A leucine in a strand near the target's C-terminus lies at the heart of this site, with all three light-chain CDR loops of the starting antibody gathered around it. The target is a DUF3567 domain-containing protein from unclassified Betaproteobacteria, and the binder is an antibody Fv. Structures and binding changes alike are computed predictions, not observations.

Target sequence: MNVVFNSPYYQVLEYPEFNAFELVNHTRSTGALIQGEMASVLRANLQNLFAVDPTGEDVDEMIGGYEALMNLPVRYH

Starting design: VH: EVKLQESGPSLVKPSQTLSLTCSVTGDSVTRNDGSWIRQFPGNRLEYMGFVLNNGLPSYNPSLKSRISITRDTSKNQYYLDLNSVTTEDTAVYYCANITNGYWGQGTTVTVSS VL: DIELTQSPATLSVTPGNSVSISCRASQSIIIPLRELVFFWYQQKSHESPRLLIKYNDELESGIPSRFSGSGSGTDFTLSINSVETEDLAVYFCQQNLGTFLTFGGGTKLEIK

HC and LC mark the binder's heavy and light chains, numbered sequentially along each chain rather than by an antibody scheme. The central leucine is target L72. The LC mostly covers the surrounding strands and the target's tail, while HC CDR2 lies against a helical patch containing target M38, V41 and G65 to L69.

For binding to the target, HC D33V with LC G98S is predicted to be beneficial. In HC CDR1, the aspartate only grazes target A68, whereas valine rests against A68 and L69, a nonpolar surface better suited to it. In LC CDR3, serine turns glycine's faint contacts with target A32 and L33 into firm ones and hydrogen-bonds to the L33 backbone, as neighbouring LC L97 loses its own bond there. Either swap could be responsible, and both enter the working design.

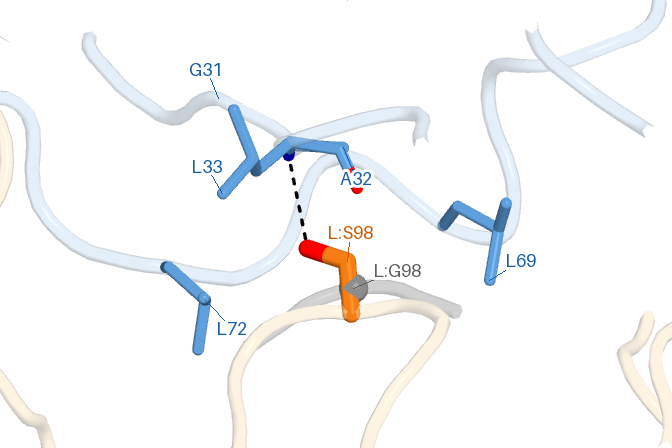
LC G98S near target A32, L33 and L69, with the old side chain in gray, the new one in orange and target residues in blue. These views use one predicted model apiece and draw its polar contacts as dashes; the text goes by what most predictions agree on, which may be fewer bonds.

In terms of binding, LC L33N presumably makes the binder far inferior to the working design. This CDR1 leucine lies against target Y76 in the tail, and with asparagine the complex cannot be modelled reliably. A polar amide is probably a poor substitute beside that aromatic ring, so leucine stays.

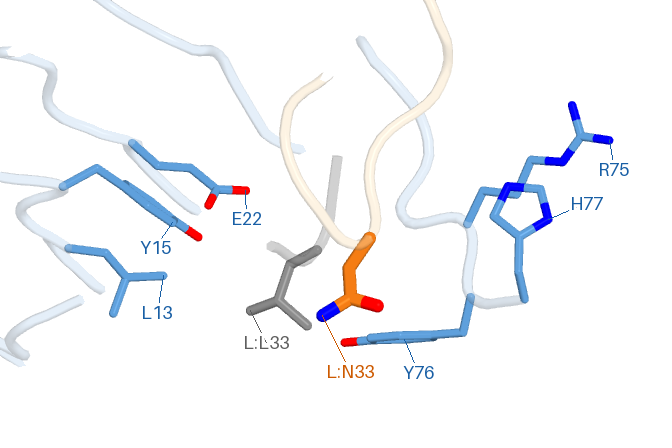
LC L33N among target L13, Y15, R75 and Y76.

The candidate with LC I31W, R34M and S98W is a weaker predicted hit and is dropped. In CDR1, W31 keeps isoleucine's contacts with target Y15, F18 and L33 and adds a hydrogen bond to E22. M34 gains nonpolar contacts but gives up arginine's salt bridge to target E22 and its bond to the G31 backbone. W98 reaches target F18, A20 and Q35 but loses serine's backbone bond. The lost polar links may outweigh the added packing, though no single swap can be blamed.

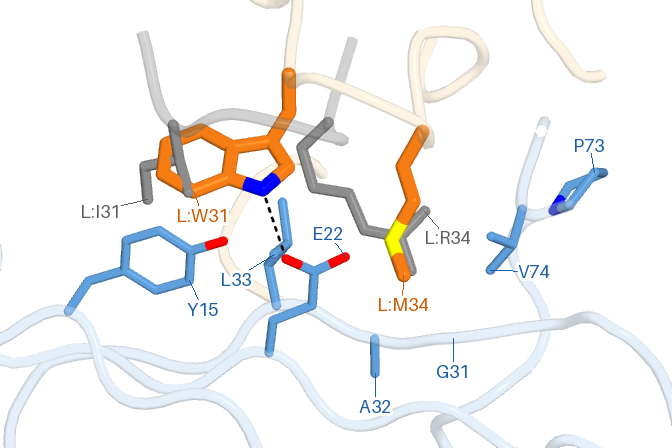
LC R34M and I31W beside target Y15, E22, G31 and L33.

Combining HC L56G with LC I31V and S98R is predicted to reduce affinity sharply. The model settles on no dependable arrangement, so only the old contacts offer clues. Glycine removes the CDR2 side chain covering target V41 and Y66, valine shortens the one facing Y15 and F18, and arginine puts a long, charged group in serine's place beside target L33. None is kept.

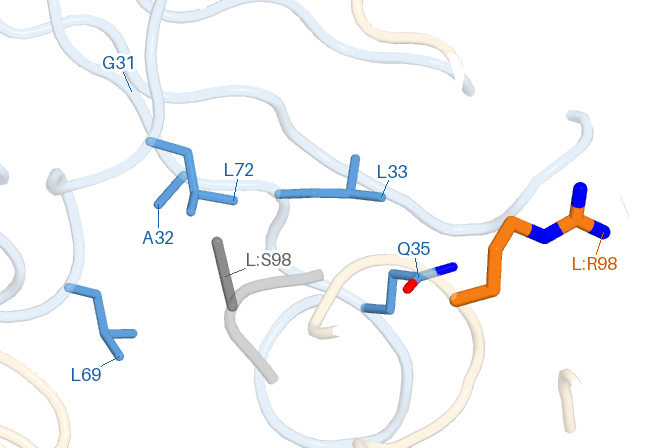
LC S98R laid onto the earlier design's pose, near target A32, L33 and Q35.

LC N56Y with LC T99K is expected to be very harmful to binding, and the pair is discarded. N56, in CDR2, has no lasting contact with the target, while T99, in CDR3, touches target I34 and hydrogen-bonds to the Q35 backbone. The new complex is too uncertain to interpret. Lysine may fit threonine's place badly, but an indirect effect of the tyrosine is also possible.

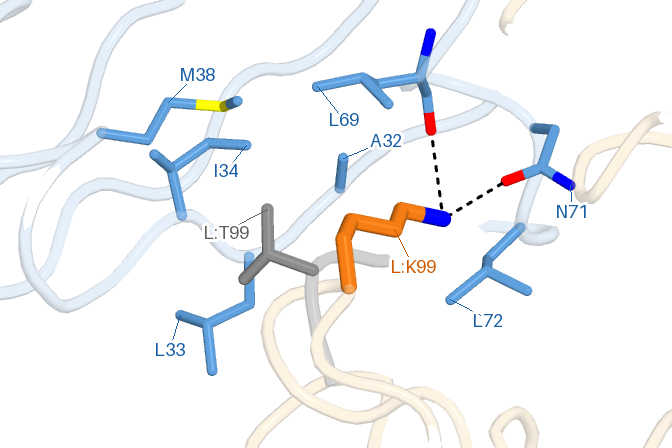
LC T99K near target L33, I34 and M38.

LC L97Y presumably leaves the binder far below the working design in affinity. This CDR3 leucine only brushes target L33 and Q35, yet the tyrosine candidate has no trustworthy bound structure. Such light contacts do not explain the loss; the leucine may help shape the loop. It remains in place.

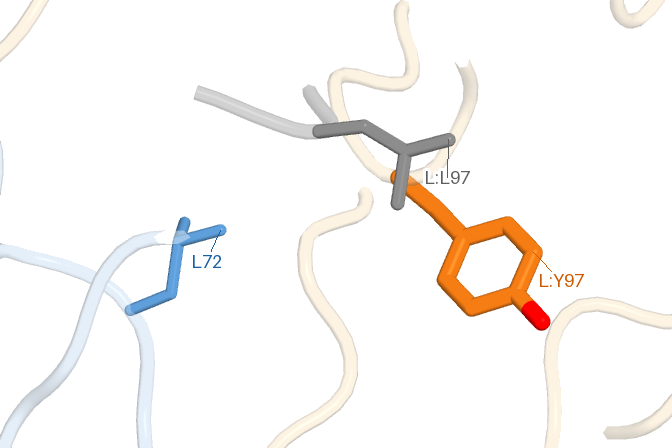
LC L97Y laid onto the earlier design's pose, with target L72.

With HC F50N and LC L97G, the binder is a much weaker predicted hit, and neither swap is retained. HC F50, in CDR2, covers target M38 and L69, hydrophobic side chains that asparagine would shield poorly. Glycine at LC 97 could also loosen CDR3. The candidate cannot be placed on the target with confidence, so both explanations are tentative.

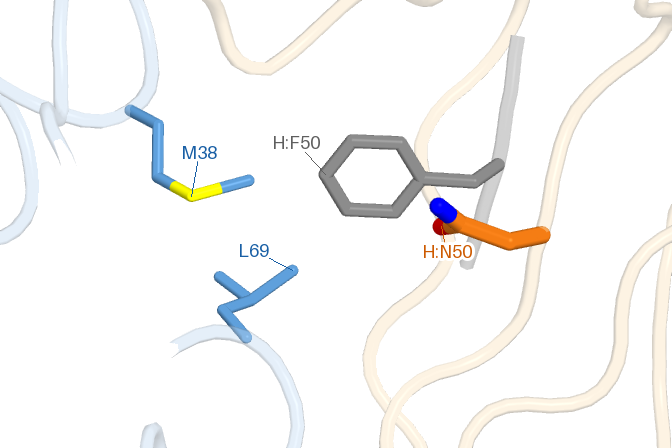
HC F50N facing target M38 and L69.

The set of HC S58F, HC T99N and LC I31F is computed to enhance affinity. In HC CDR2, serine scarcely reaches target M38, while phenylalanine lies across M38 and V41. LC F31 meets the same target Y15, F18 and L33 as isoleucine, now with an aromatic ring. In HC CDR3, N99 retains only a faint version of threonine's contact with target N71, and a few nearby contacts also lapse. Better hydrophobic coverage is a plausible cause, although the swaps are not tested separately. All three join the working design.

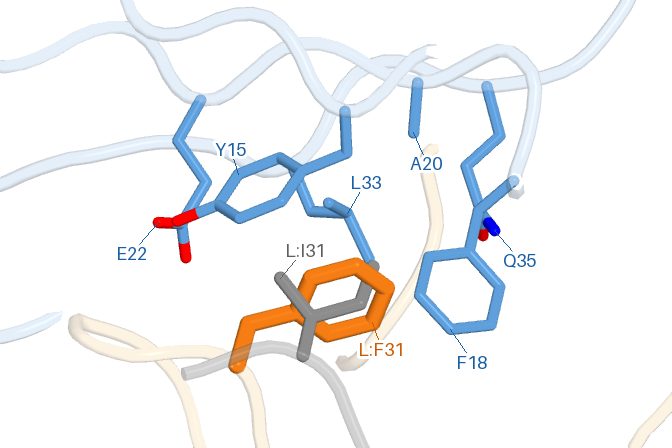
LC I31F among target Y15, F18, A20 and L33.

For binding, HC F58I with LC L33I and N96R is predicted to be severely harmful, and the working design is unchanged. No reliable complex emerges. The swaps remove the ring over target M38 and V41, put a charge beside target L72, and reshape a leucine that now touches target L13, E22 and Y76 and pairs backbones with R75. Isoleucine preserves hydrophobicity, but its branching near the backbone may not suit these spots.

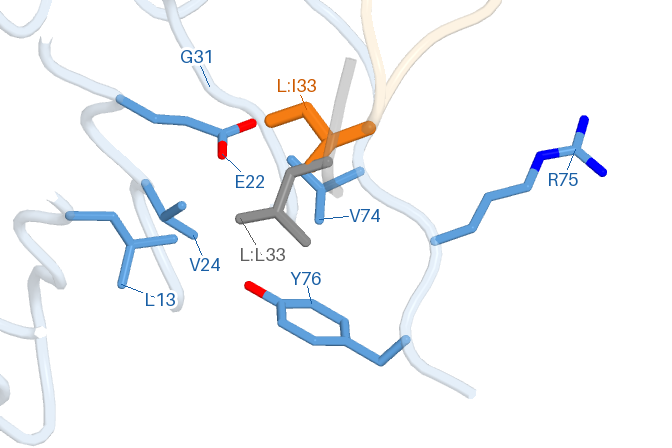
LC L33I among target L13, E22, R75 and Y76.

LC P32G presumably makes the binder inferior to the working design. The CDR1 proline sits against target Y15, whereas glycine only skims Y15 and H77. LC R34 gains a salt bridge to target E22, but evidently this does not compensate. Proline likely provides both a packing surface and loop stiffness, and it is kept.

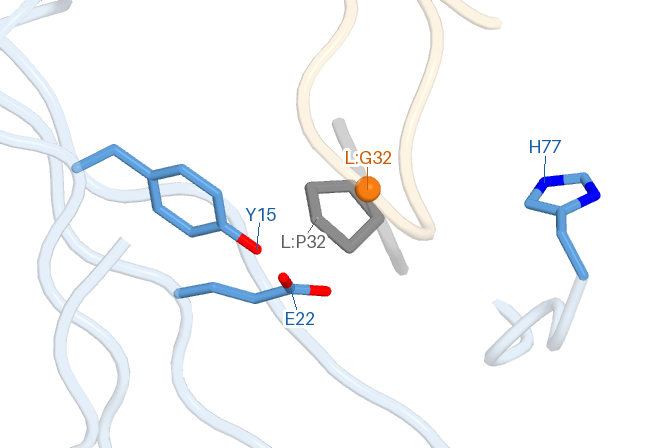
LC P32G beside target Y15, E22 and H77.

The HC L52Y candidate is a far weaker predicted hit and is set aside. Leucine at this CDR2 position nestles against target G65, Y66 and L69, and with tyrosine the binding mode becomes uncertain. The longer, rigid side chain may simply lack room against the helix.

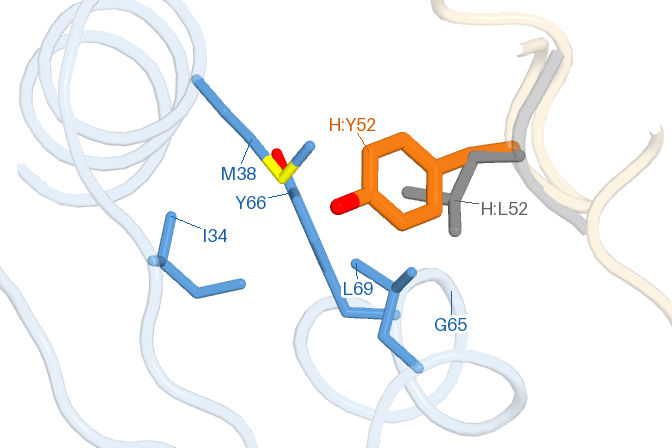
HC L52Y laid onto the earlier design's pose, near target G65, Y66 and L69.

HC L52I is computed to be roughly affinity-neutral. Isoleucine keeps the contacts with target Y66 and L69 but loses G65. Elsewhere, HC N53 gains a hydrogen bond to the target E67 backbone and LC R34 a salt bridge to E22. Together with the tyrosine result, this suggests a spot sized for a medium aliphatic side chain. With no clear gain, leucine stays.

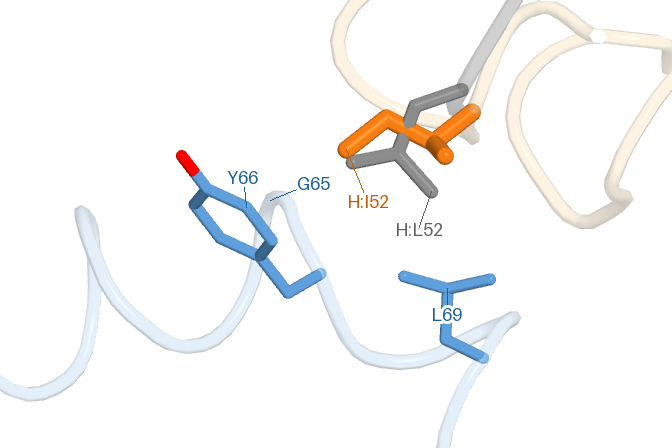
HC L52I against target G65, Y66 and L69.

Together, HC F50W, HC L52P and LC L97I are expected to do great harm to binding, and none is carried forward. The model gives no credible placement. Tryptophan enlarges the ring touching target M38, proline shortens the side chain facing Y66 and L69 while constraining the backbone, and isoleucine alters the LC contact with target L33. Any of these could be the problem.

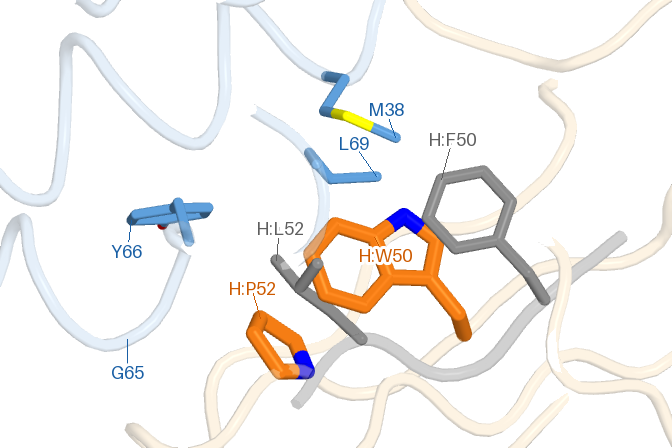
HC L52P and F50W near target M38, Y66 and L69.

LC T99D presumably makes the binder superior to the working design, and it is adopted. Threonine rests against target I34 and M38, whereas aspartate has only glancing contact with L33, Q35 and M38. Farther off, LC L33 gains contact with target V74. No new salt bridge or hydrogen bond appears, so the contacts leave this improvement largely unexplained.

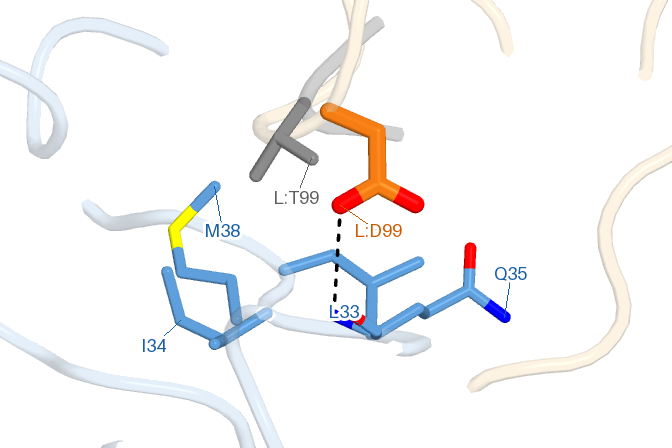
LC T99D near target L33, I34, Q35 and M38.

The binder with HC F58L, LC N96D and LC S98K is a much weaker predicted hit and is not kept. Its position on the target is unresolved. Leucine offers less surface to target M38 and V41, aspartate brings a charge next to L72, and lysine replaces the serine bonded to the target L33 backbone. The pattern echoes earlier losses involving these positions, again without isolating a cause.

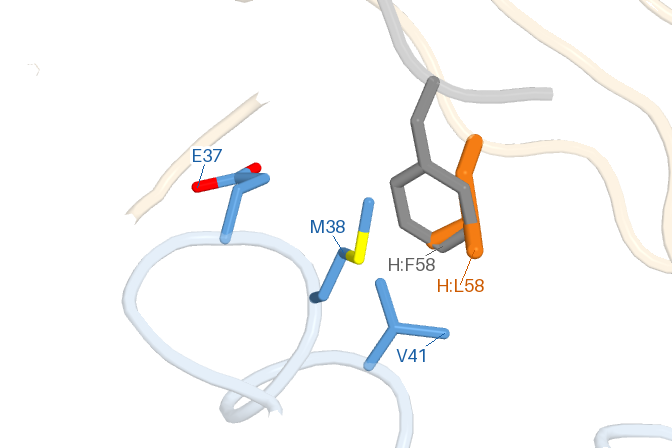
HC F58L near target E37, M38 and V41.

HC N53M and N54T with LC R34Y are predicted to reduce affinity greatly, so the working design stands. Of these CDR2 asparagines, N53 hydrogen-bonds to the backbone of target G64, G65 and A68, and N54 to that of G65. Their replacements still touch G65 but make none of those bonds. LC Y34 bonds to target E22 and stays against L72, but loses arginine's link to the P73 backbone, while LC P32 and L33 lose their pairing with the target's tail. Losing backbone bonds on both sides of the site probably accounts for the drop.

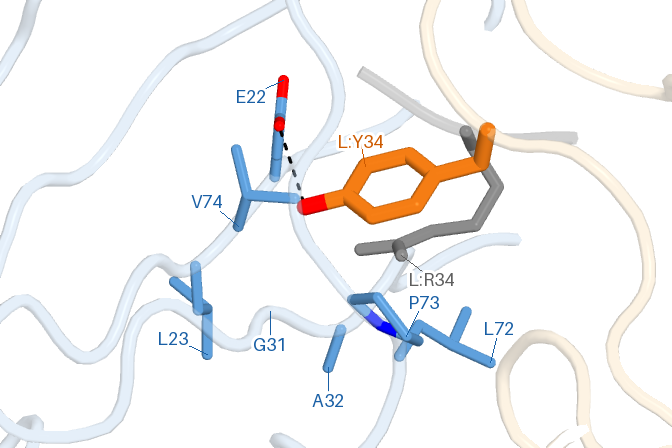
LC R34Y among target E22, G31, L72 and P73.

The best design overall carries HC D33V, S58F and T99N and LC I31F, G98S and T99D. It is predicted to bind far better than the start, with a confidently modelled interface.

Final design: VH: EVKLQESGPSLVKPSQTLSLTCSVTGDSVTRNVGSWIRQFPGNRLEYMGFVLNNGLPFYNPSLKSRISITRDTSKNQYYLDLNSVTTEDTAVYYCANINNGYWGQGTTVTVSS VL: DIELTQSPATLSVTPGNSVSISCRASQSIIFPLRELVFFWYQQKSHESPRLLIKYNDELESGIPSRFSGSGSGTDFTLSINSVETEDLAVYFCQQNLSDFLTFGGGTKLEIK

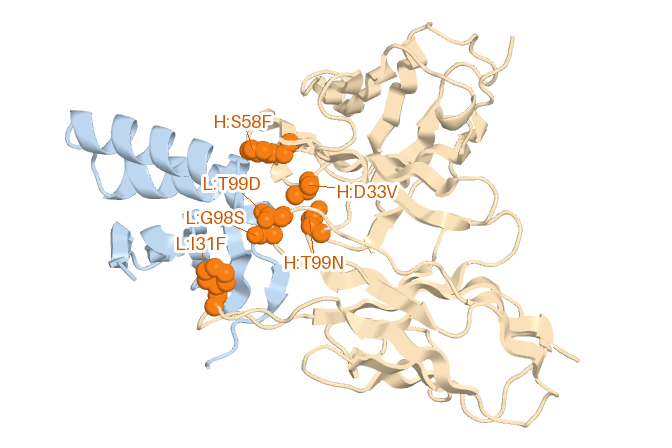
The whole final complex, with the target in pale blue, the binder in pale orange and side chains that differ from the start as orange spheres.

On the target's helices, the predictions favor hydrophobic cover: HC V33 on A68 and L69, HC F50 and F58 over M38 and V41, and leucine or isoleucine at HC 52. Alongside these, HC N53 and N54 supply amides for the exposed backbone around target G65, and HC K64 supplies a positive charge for E37.

On the strands and tail, they favor LC F31 against target Y15 and F18, proline at LC 32 and leucine at LC 33, with CDR1 pairing to the backbone of target R75 and H77. LC R34, Y55 and N96 surround target L72. In LC CDR3, the preferred design keeps L97, a small hydrogen-bonding serine at 98 and aspartate at 99.

Single swaps argue against tyrosine at HC 52 or LC 97, glycine at LC 32 and asparagine at LC 33. Combined swaps suggest, less firmly, avoiding charges at LC 96, long side chains at LC 98, smaller side chains at HC 50 or 58, and trading hydrogen bonds to the target backbone for extra bulk.